# Designing an antibody Fv against a HicB family antitoxin

The target is a HicB family antitoxin of a type II toxin-antitoxin system from a Poribacteria bacterium: MVAMGYKDYIAHIFYSEEDGCFVGDLVGIRDIVCFHADSLEEIRTVFEETVNDYVLMCEELGRPAQKPVLENQAVAAG

The starting Fv (chains H: and L:, each numbered sequentially; target residues take no prefix) is: VH: QVQLVQSGAEVKKPGSSVKVSCKASGGPRGIGAISWVRQAPGQGLEWMGGINPVRGIINYAQKFQGRVTITADESTSTAYMELSSLRSEDTAVYYCARIGFLDLRLLIHVWGQGTTVTVSS VL: QSVLTQPPSVSEAPRQRVTISCSGSSSNFEEYKINWYQQLPGKAPKLLIYYDDNRVSGVSDRFSGSKSGTSASLAISGLQSEDEADYYCAAGDFDKFTAVFGGGTQLTVL

Backbone model:
């Protein structure tokens, strides 16, 4: 599993043997935002476009884009 | 906010083809995922197909399979729909619309202004 | 064939409340989220409600959506003449990359 960051979002990337591709999920938010690609080179571009599209759609719907809380989760638990 | 601006009205003869463009502005780079929907006079909305150029996904409604081609040019933020072998019943307003994905669901949320295509002899 | 069934027309007096139904014959209708579009005469459709009951920002709170079992509803209270339009329910399928629209409902305010 690999982690990537873009515009304050973090994705966890893994290879899915069942789907035969790389799969990514935005972590630390309640909305389910996922993506996939056939290579690690492609997954970076897909990840960035996915984040941009998520933020755009939230703006168009008039709801705030959620921010990840993984760092805050560690602090809040302390 | 993203806006979708479509090419102008077209008058076509039966048997010919039409290619409608849909250009995005005001959003992130690229056109994004786009759906094409048509509406014949006095009729409801009919989904024709869609494209996600970043993911390399294209799907067409069965009714239009073999006659419709949907493409995208990321460098100009433009999507295209081409319908061939036109018939009089293809007279309709053709819309492009942006597709979003949230919570494992597809949502059509922004529409172009529509392009009237009239097929007559 | 359409998976989503709407009444072809509804009418109601000004300032009253109307509901527009959307029902599916598919056994998996409960798994879909229903979106609602308003189409004013001569205009492109406009998204009002997404995922059953979420109102798009800027849409009047006179519009609301709900869903239960095999049916979804769009409710419009305080009817005004500018509400006269065609209304469509719709569902999208993420895995199949497809969408379907109901047949549409023409609303008349009398």
């Amino acid at each position: 599993m690999v982690a990537m960051g873009y515009k304050d979002y973090i994705a966890h990337i893994f290879y899915s043997e069942e789907d035969g591709c790389f799969v990514g999920d935005l972590v630390g938010i309640r909305d389910i935002v996922c993506f996939h690609a056939d290579s690690l080179e492609e997954i970076r571009t897909v990840f960035e476009e996915t984040v941009n599209d998520y933020v755009l759609m939230c703006e168009e719907l008039g709801r705030p884009a959620q921010k990840p809380v993984l760092e805050n989760q560690a602090v809040a638990a302390g | 906010q993203v806006q979708l601006v479509q090419s102008g009205a077209e008058v076509k003869k039966p048997g010919s083809s039409v290619k409608v463009s849909c250009k995005a502005s005001g959003g992130p780079r690229g056109i994004g995922a786009i759906s094409w929907v048509r509406q014949a006079p006095g009729q409801g909305l009919e989904w024709m197909g869609g494209i996600n150029p970043v993911r390399g996904i294209i799907n067409y409604a069965q009714k239009f399979q073999g006659r419709v081609t949907i493409t995208a040019d990321e460098s100009t933020s433009t999507a295209y729909m081409e319908l061939s072998s036109l018939r009089s019943e293809d007279t309709a307003v053709y819309y492009c619309a942006r597709i979003g994905f949230l919570d494992l669901r597809l949502l059509i949320h922004v529409w172009g202004q529509g392009t009237t295509v009239t097929v007559s002899s | 064939q359409s998976v989503l069934t709407q009444p072809p027309s509804v009418s109601e007096a000004p300032r009253q409340r109307v509901t527009i139904s959307c029902s599916g014959s598919s056994s998996n209708f409960e798994e879909y989220k229903i979106n609602w579009y308003q189409q004013l005469p001569g205009k492109a459709p406009k998204l009002l409600i997404y995922y059953d009951d979420n109102r798009v920002s800027g849409v009047s709170d006179r519009f609301s959506g709900s869903k239960s079992g095999t049916s979804a509803s769009l409710a419009i209270s305080g009817l005004q003449s500018e509400d006269e339009a065609d209304y469509y329910c719709a569902a999208g399928d993420f895995d199949k990359f497809t969408a379907v629209f109901g047949g549409g409902t023409q609303l008349t305010v009398l």

All structures and binding effects here are model predictions, and experiments might show something different.

## CDR-H3 and the surrounding loops

Problem: H:Gly100 grazes Met57 on the target's helix, H:Leu104 rests on Ile32, and H:His109 lies against Met57. What do H:Gly100Asp, H:Leu104Phe and H:His109Ile do together?

Solution: They are predicted to be severely damaging, so the starting design remains the reference. No reliable pose emerges to show which edit is responsible.

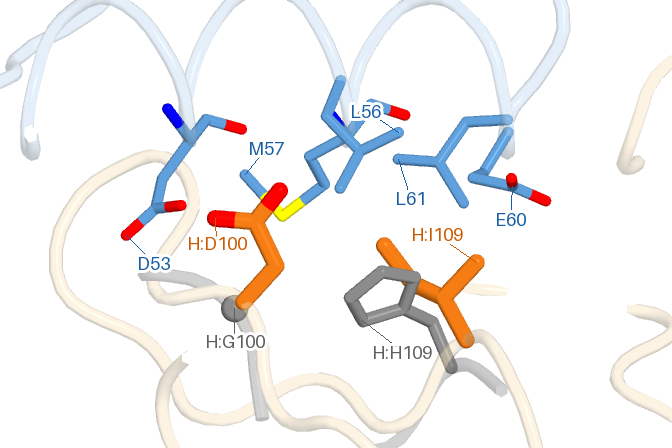
H:His109Ile and H:Gly100Asp overlaid on the reference pose near Asp53, Met57 and Glu60, with old side chains gray, new ones orange and target residues blue. Each close-up shows one of several predicted models, with close polar atoms joined by dashes; a bond that most other predictions lack is treated as absent in the text.

Problem: H:Pro28 touches Asn52, and framework residue L:Tyr50 touches Leu61. H:Asp103 hydrogen-bonds to the Ile32 backbone, close to the similarly charged Asp31. How does a variant with H:Pro28Leu, H:Asp103Phe and L:Tyr50Trp fare?

Solution: The modelled interaction gets much weaker, and the variant cannot be placed with confidence. Phenylalanine removes a possible repulsion but cannot make aspartate's side-chain hydrogen bond, which may be part of the cost.

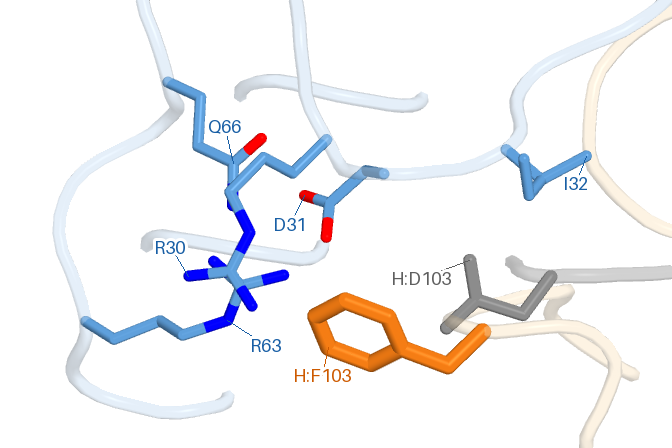
H:Asp103Phe beside Arg30, Asp31, Ile32 and Arg63.

Problem: H:Gly100 only brushes Met57, and L:Tyr51 in CDR-L2 has no lasting contact. What follows from H:Gly100Asp with L:Tyr51Trp?

Solution: The pair is predicted to destabilize the complex greatly, leaving no dependable pose. In this setting, a carboxylate near Asp53 may be hard to accommodate, although the edit is not tested alone.

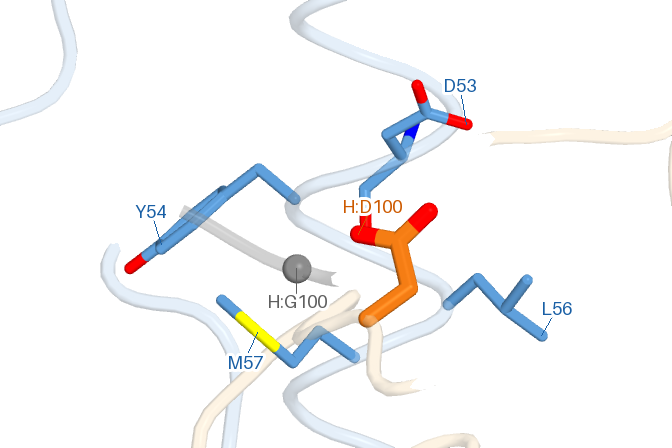
H:Gly100Asp overlaid on the reference pose near Asp53, Tyr54 and Met57.

Problem: H:Val54 in CDR-H2 meets Val46 and Glu49, and H:Asp103 bonds to Ile32. L:Ser57 touches Gly62 and shares a backbone hydrogen bond with Leu61. What about H:Val54His, H:Asp103Val and L:Ser57Asn?

Solution: This variant is computed to be highly unfavorable. Separate patches change at once and the pose is uncertain, so the cause stays open.

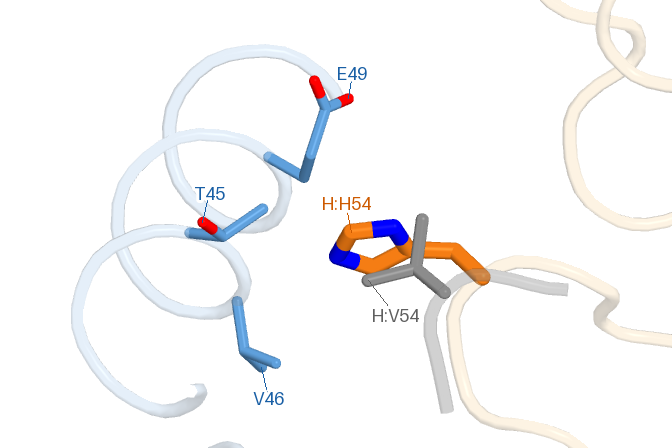
H:Val54His beside Thr45, Val46 and Glu49.

Problem: H:Ile34 in CDR-H1 makes no consistent contact, while H:His109 leans on Met57. What is the effect of H:Ile34Leu with H:His109Tyr?

Solution: The pair is predicted to be advantageous and becomes the reference. H:Tyr109 reaches both Met57 and Glu60, while H:Leu34 stays out of contact. The larger ring plausibly covers more helix in this pose, but an indirect contribution from leucine is possible.

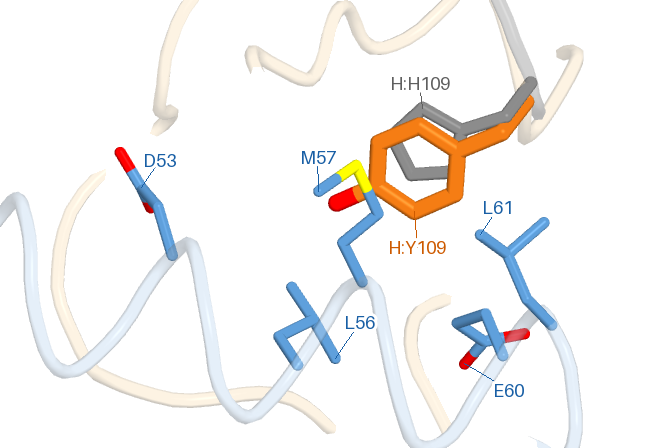
H:His109Tyr beside Met57, Glu60 and Leu61.

Problem: H:Asp103 bonds to Ile32 through backbone and side chain, and H:Leu107 sits against Leu61. How do H:Asp103Gly and H:Leu107Asn affect the complex?

Solution: They are predicted to destabilize it greatly and are dropped. Glycine keeps only the backbone bond, and asparagine scarcely reaches Leu61. These losses probably outweigh both the relief from Asp31 and a new contact between L:Tyr50 and Arg63.

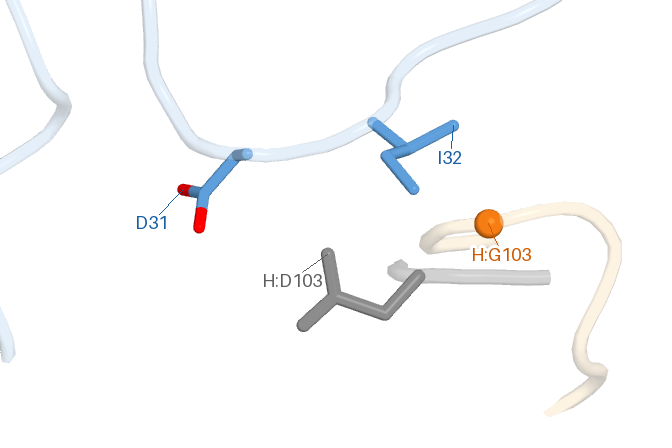
H:Asp103Gly beside Asp31 and Ile32.

Problem: H:Phe101 has a glancing contact with Met57. What does H:Phe101Val change?

Solution: The edit is predicted to be tolerated, and the reference stands. Valine skims Met57 too, suggesting that the ring contributes little.

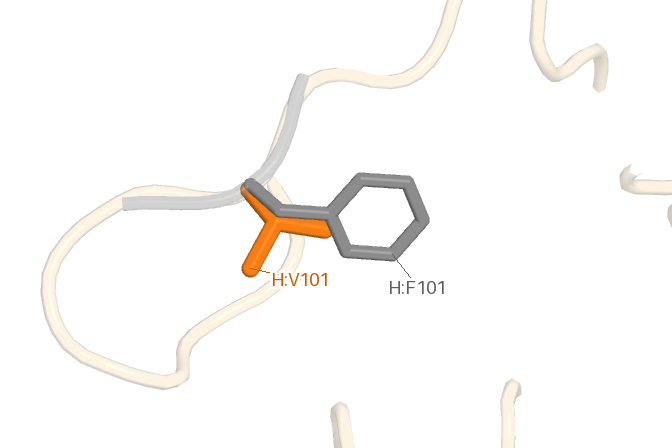
H:Phe101Val, with no target residue near enough to draw.

Problem: H:Arg98 forms a salt bridge with Asp53, H:Leu107 meets Leu61, and H:Tyr109 covers Met57 and Glu60. What happens with H:Arg98Lys, H:Leu107Arg and H:Tyr109Gly?

Solution: The modelled interaction gets far weaker, with no trustworthy pose. Shortening the cation, placing a charge by Leu61 and deleting a ring could each loosen the hold on the helix. None is kept.

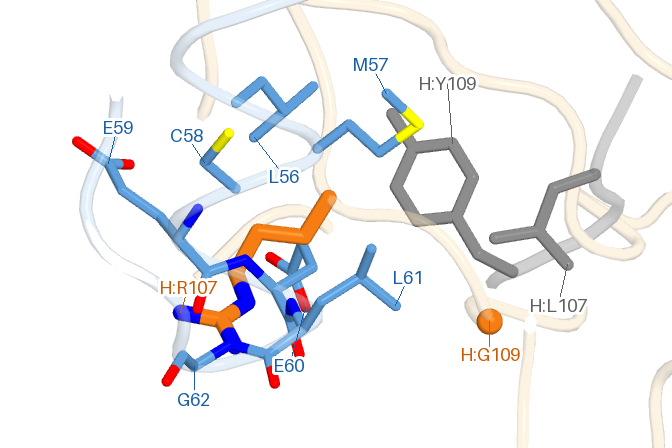
H:Tyr109Gly and H:Leu107Arg overlaid on the reference pose near Met57, Glu60 and Leu61.

## CDR-L2 and CDR-H1 along the helix

Problem: L:Tyr51 still lacks a steady partner. What does L:Tyr51Trp do by itself?

Solution: It is predicted to stabilize the complex and joins the reference. Tryptophan reaches Met57, probably because its ring system is larger. H:Leu107 also gains contact with Met57, and H:Gln1 makes a backbone hydrogen bond to Glu60. This casts suspicion on H:Gly100Asp in the earlier pairing, though the background differed.

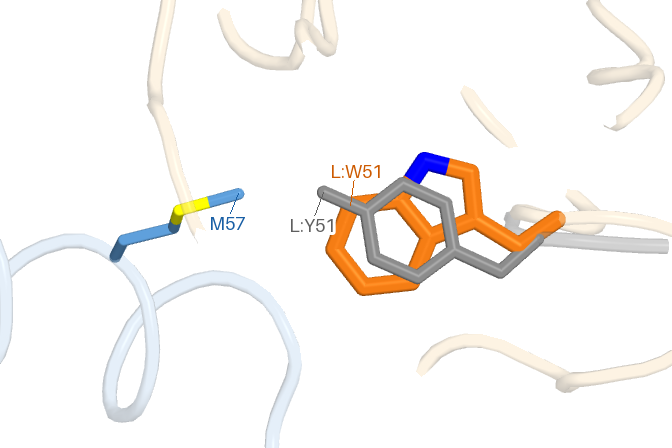
L:Tyr51Trp beside Met57.

Problem: H:Arg29, initially paired with Glu49, lies against Asn52 in the current reference. How does H:Arg29Lys fare?

Solution: It is computed to be neutral and is not adopted. Lysine finds no steady contact and the H:Gln1 bond to Glu60 disappears, so neither interaction seems essential here.

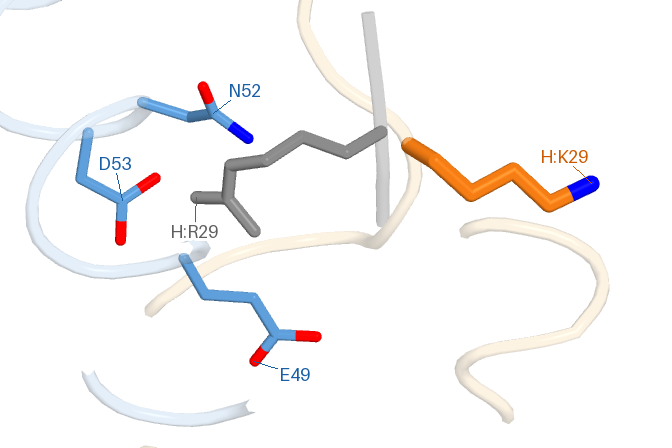
H:Arg29Lys near Glu49, Asn52 and Asp53.

## CDR-H2 and the tip of CDR-H3

Problem: H:Arg55 brushes His36, H:Gly100 grazes Met57, and H:Leu104 rests on Ile32. What comes of H:Arg55Pro, H:Gly100Asp and H:Leu104Glu?

Solution: The modelled interaction gets stronger, and this variant becomes the reference. The pose shifts: H:Asp100 settles against Met57, while H:Pro55 just reaches Asp19 and H:Glu104 just reaches Arg30. H:Pro28 gains Glu49, Thr50 and Asp53, and H:Val2 leaves Leu56 and Glu60. The shift may explain why aspartate now fits, but no single edit can take the credit.

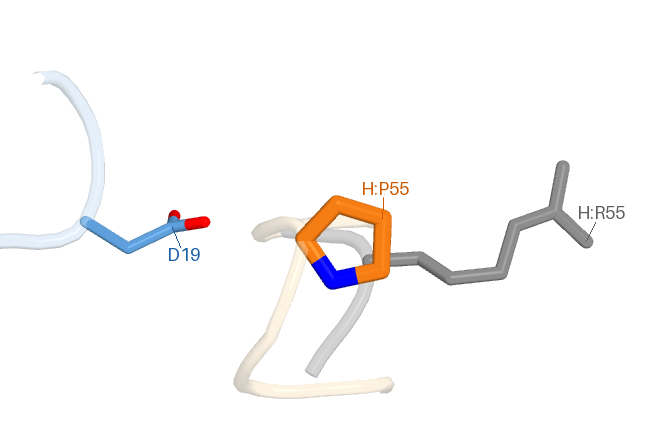
H:Arg55Pro near Asp19, with the previous binder overlaid on the new pose.

Problem: H:Val54 now touches Asp19 and His36, and H:Leu102 nestles among Asp31, Tyr54 and Met57. L:Tyr50 contacts Leu61 and Arg63 and hydrogen-bonds to the Leu61 backbone. What do H:Val54Tyr, H:Leu102His and L:Tyr50Leu do?

Solution: They are predicted to be very damaging and are discarded. Without a reliable pose, crowding at H:Tyr54, polarity at H:His102 and loss of the L:Tyr50 hydroxyl are only possible explanations.

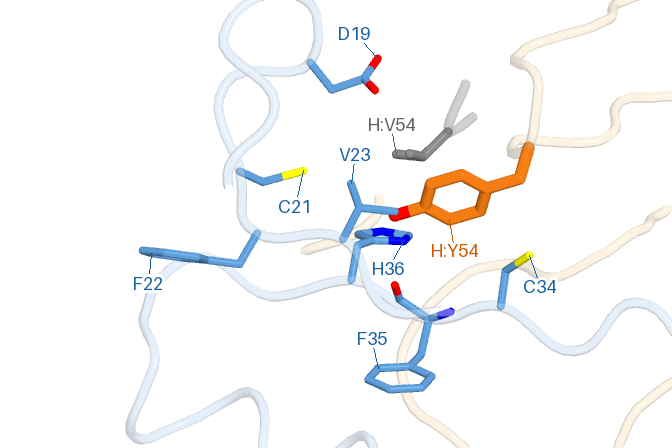
H:Val54Tyr overlaid on the reference pose near Asp19, Cys21 and His36.

## Light-chain loops and their CDR-H3 neighbors

Problem: L:Tyr32 in CDR-L1 has no persistent target contact. Does L:Tyr32Leu matter?

Solution: The modelled interaction hardly changes, probably because leucine also stays clear of the target. The reference keeps tyrosine.

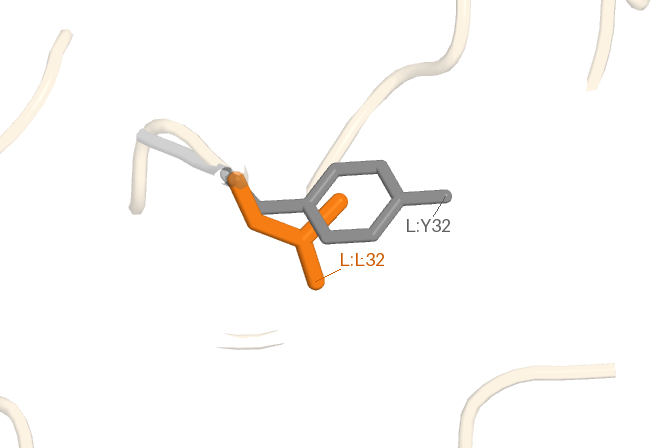
L:Tyr32Leu, with no target residue near enough to draw.

Problem: H:Leu102 contacts Asp31, Tyr54 and Met57, while L:Phe94 in CDR-L3 meets Ile32. What results from H:Leu102Tyr with L:Phe94Arg?

Solution: The pair is predicted to be tolerated, without displacing the reference. Tyrosine keeps leucine's partners and adds Leu61, and arginine still lies on Ile32. H:Val54 gains Cys21, and H:Arg98 and H:Tyr109 replace H:Asp100 on Met57. However, H:Asp103 loses its salt bridge with Arg63 and hydrogen bond to Gln66, so gains and losses may cancel.

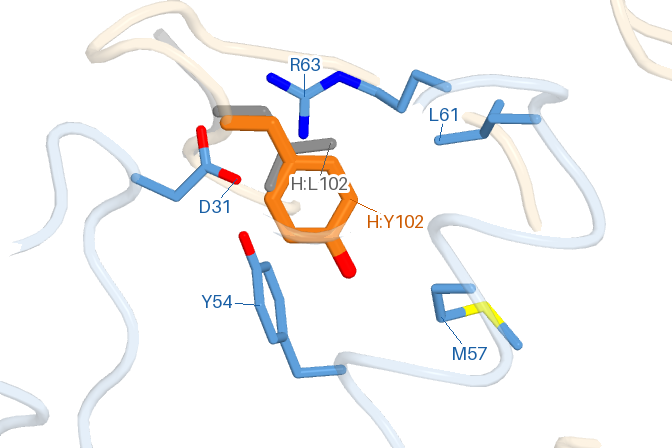
H:Leu102Tyr among Asp31, Tyr54, Met57 and Leu61.

Problem: H:Asp100 touches Met57, while H:Tyr109 lies over Glu60 and Leu61 and hydrogen-bonds to Glu60. How do H:Asp100His and H:Tyr109His fare?

Solution: The variant is computed to be about equal to the reference, which stays. H:His100 retains Met57, H:His109 retains only Leu61, and H:Arg29 loses its Val46 contact and backbone bond to Glu49. Tyrosine's bond to Glu60 appears dispensable in this pose, unless H:His100 compensates.

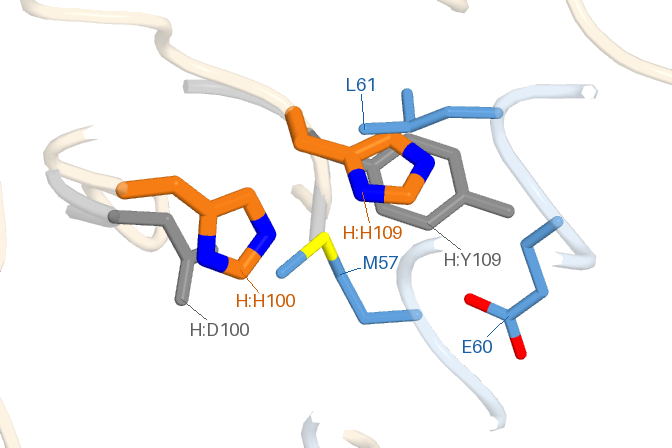
H:Tyr109His and H:Asp100His beside Met57, Glu60 and Leu61.

Problem: H:Leu106 sits in CDR-H3 without a regular target partner. What does H:Leu106Ile do?

Solution: It is predicted to be neutral and is not carried forward. Isoleucine has no partner either, so its different branching probably matters little.

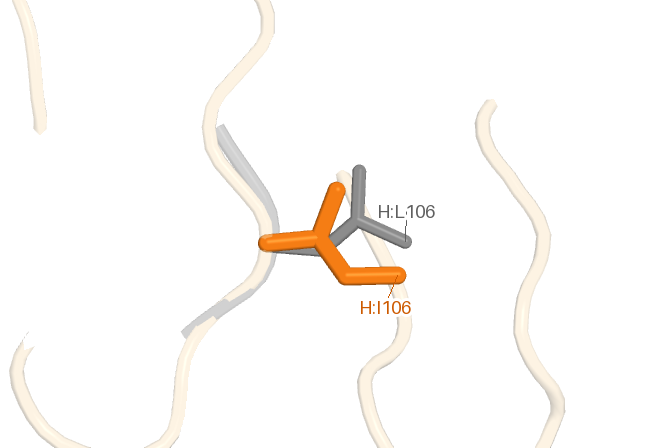
H:Leu106Ile, with no target residue near enough to draw.

Problem: H:Ile57 in CDR-H2 has no stable contact, H:Tyr109 engages Glu60 and Leu61, and L:Trp51 now rests on Arg63. What follows from H:Ile57Thr, H:Tyr109His and L:Trp51Tyr?

Solution: The modelled interaction stays about level, and the reference is retained. H:His109 touches only Leu61, neither H:Thr57 nor L:Tyr51 holds a contact, and H:Leu102 picks up Arg63. The larger rings may matter less since the pose shifted, though the contacts do not fully explain this.

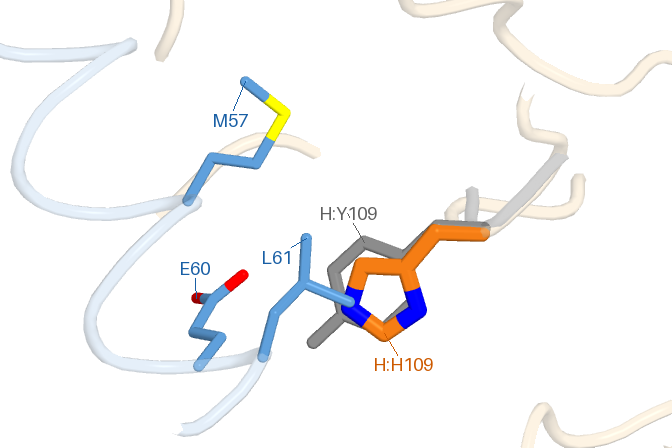
H:Tyr109His beside Met57, Glu60 and Leu61.

## The whole interface

The best design, computed to be far more favorable than the start, carries H:Ile34Leu, H:Arg55Pro, H:Gly100Asp, H:Leu104Glu, H:His109Tyr and L:Tyr51Trp: VH: QVQLVQSGAEVKKPGSSVKVSCKASGGPRGIGALSWVRQAPGQGLEWMGGINPVPGIINYAQKFQGRVTITADESTSTAYMELSSLRSEDTAVYYCARIDFLDERLLIYVWGQGTTVTVSS VL: QSVLTQPPSVSEAPRQRVTISCSGSSSNFEEYKINWYQQLPGKAPKLLIYWDDNRVSGVSDRFSGSKSGTSASLAISGLQSEDEADYYCAAGDFDKFTAVFGGGTQLTVL

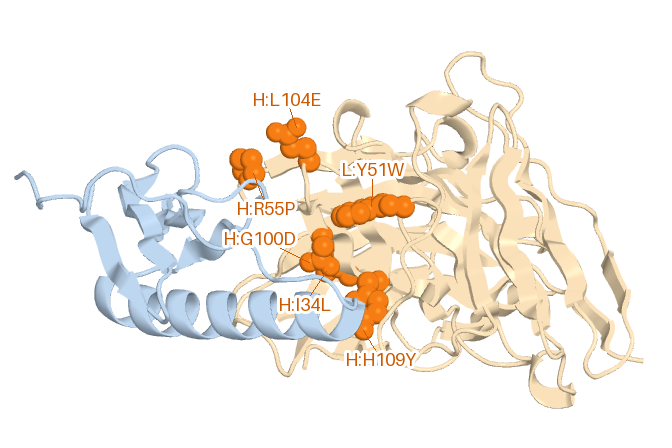
The final complex, with the target pale blue, the binder pale orange and side chains that differ from the start as orange spheres.

The predictions favor hydrophobic or aromatic cover over the target's Met57, Leu61 and Arg63: leucine or tyrosine at H:102, leucine at H:107, and tyrosine at L:50, which also bonds to the backbone. H:Tyr109 and L:Trp51 extend that cover, although smaller rings appear acceptable in the final pose.

Around this patch, they favor complementary charges: H:Arg98 with Asp53, and H:Asp103 with Arg30 and Arg63. Compact H:Pro28 and H:Val54 fit against the helix and the Asp19 and His36 patch, respectively. H:Asp100 is favorable when it arrives with H:Pro55, H:Glu104 and a shifted pose, so these are best treated as a set. H:29, H:101, H:106 and L:32 each tolerate the substitution tried.

The predictions argue against replacing H:Asp103 merely because Asp31 is near, putting a polar or charged residue at H:107, enlarging H:Val54 or exchanging L:Tyr50. Each warning comes from combined edits, so the cost of any one alone remains uncertain.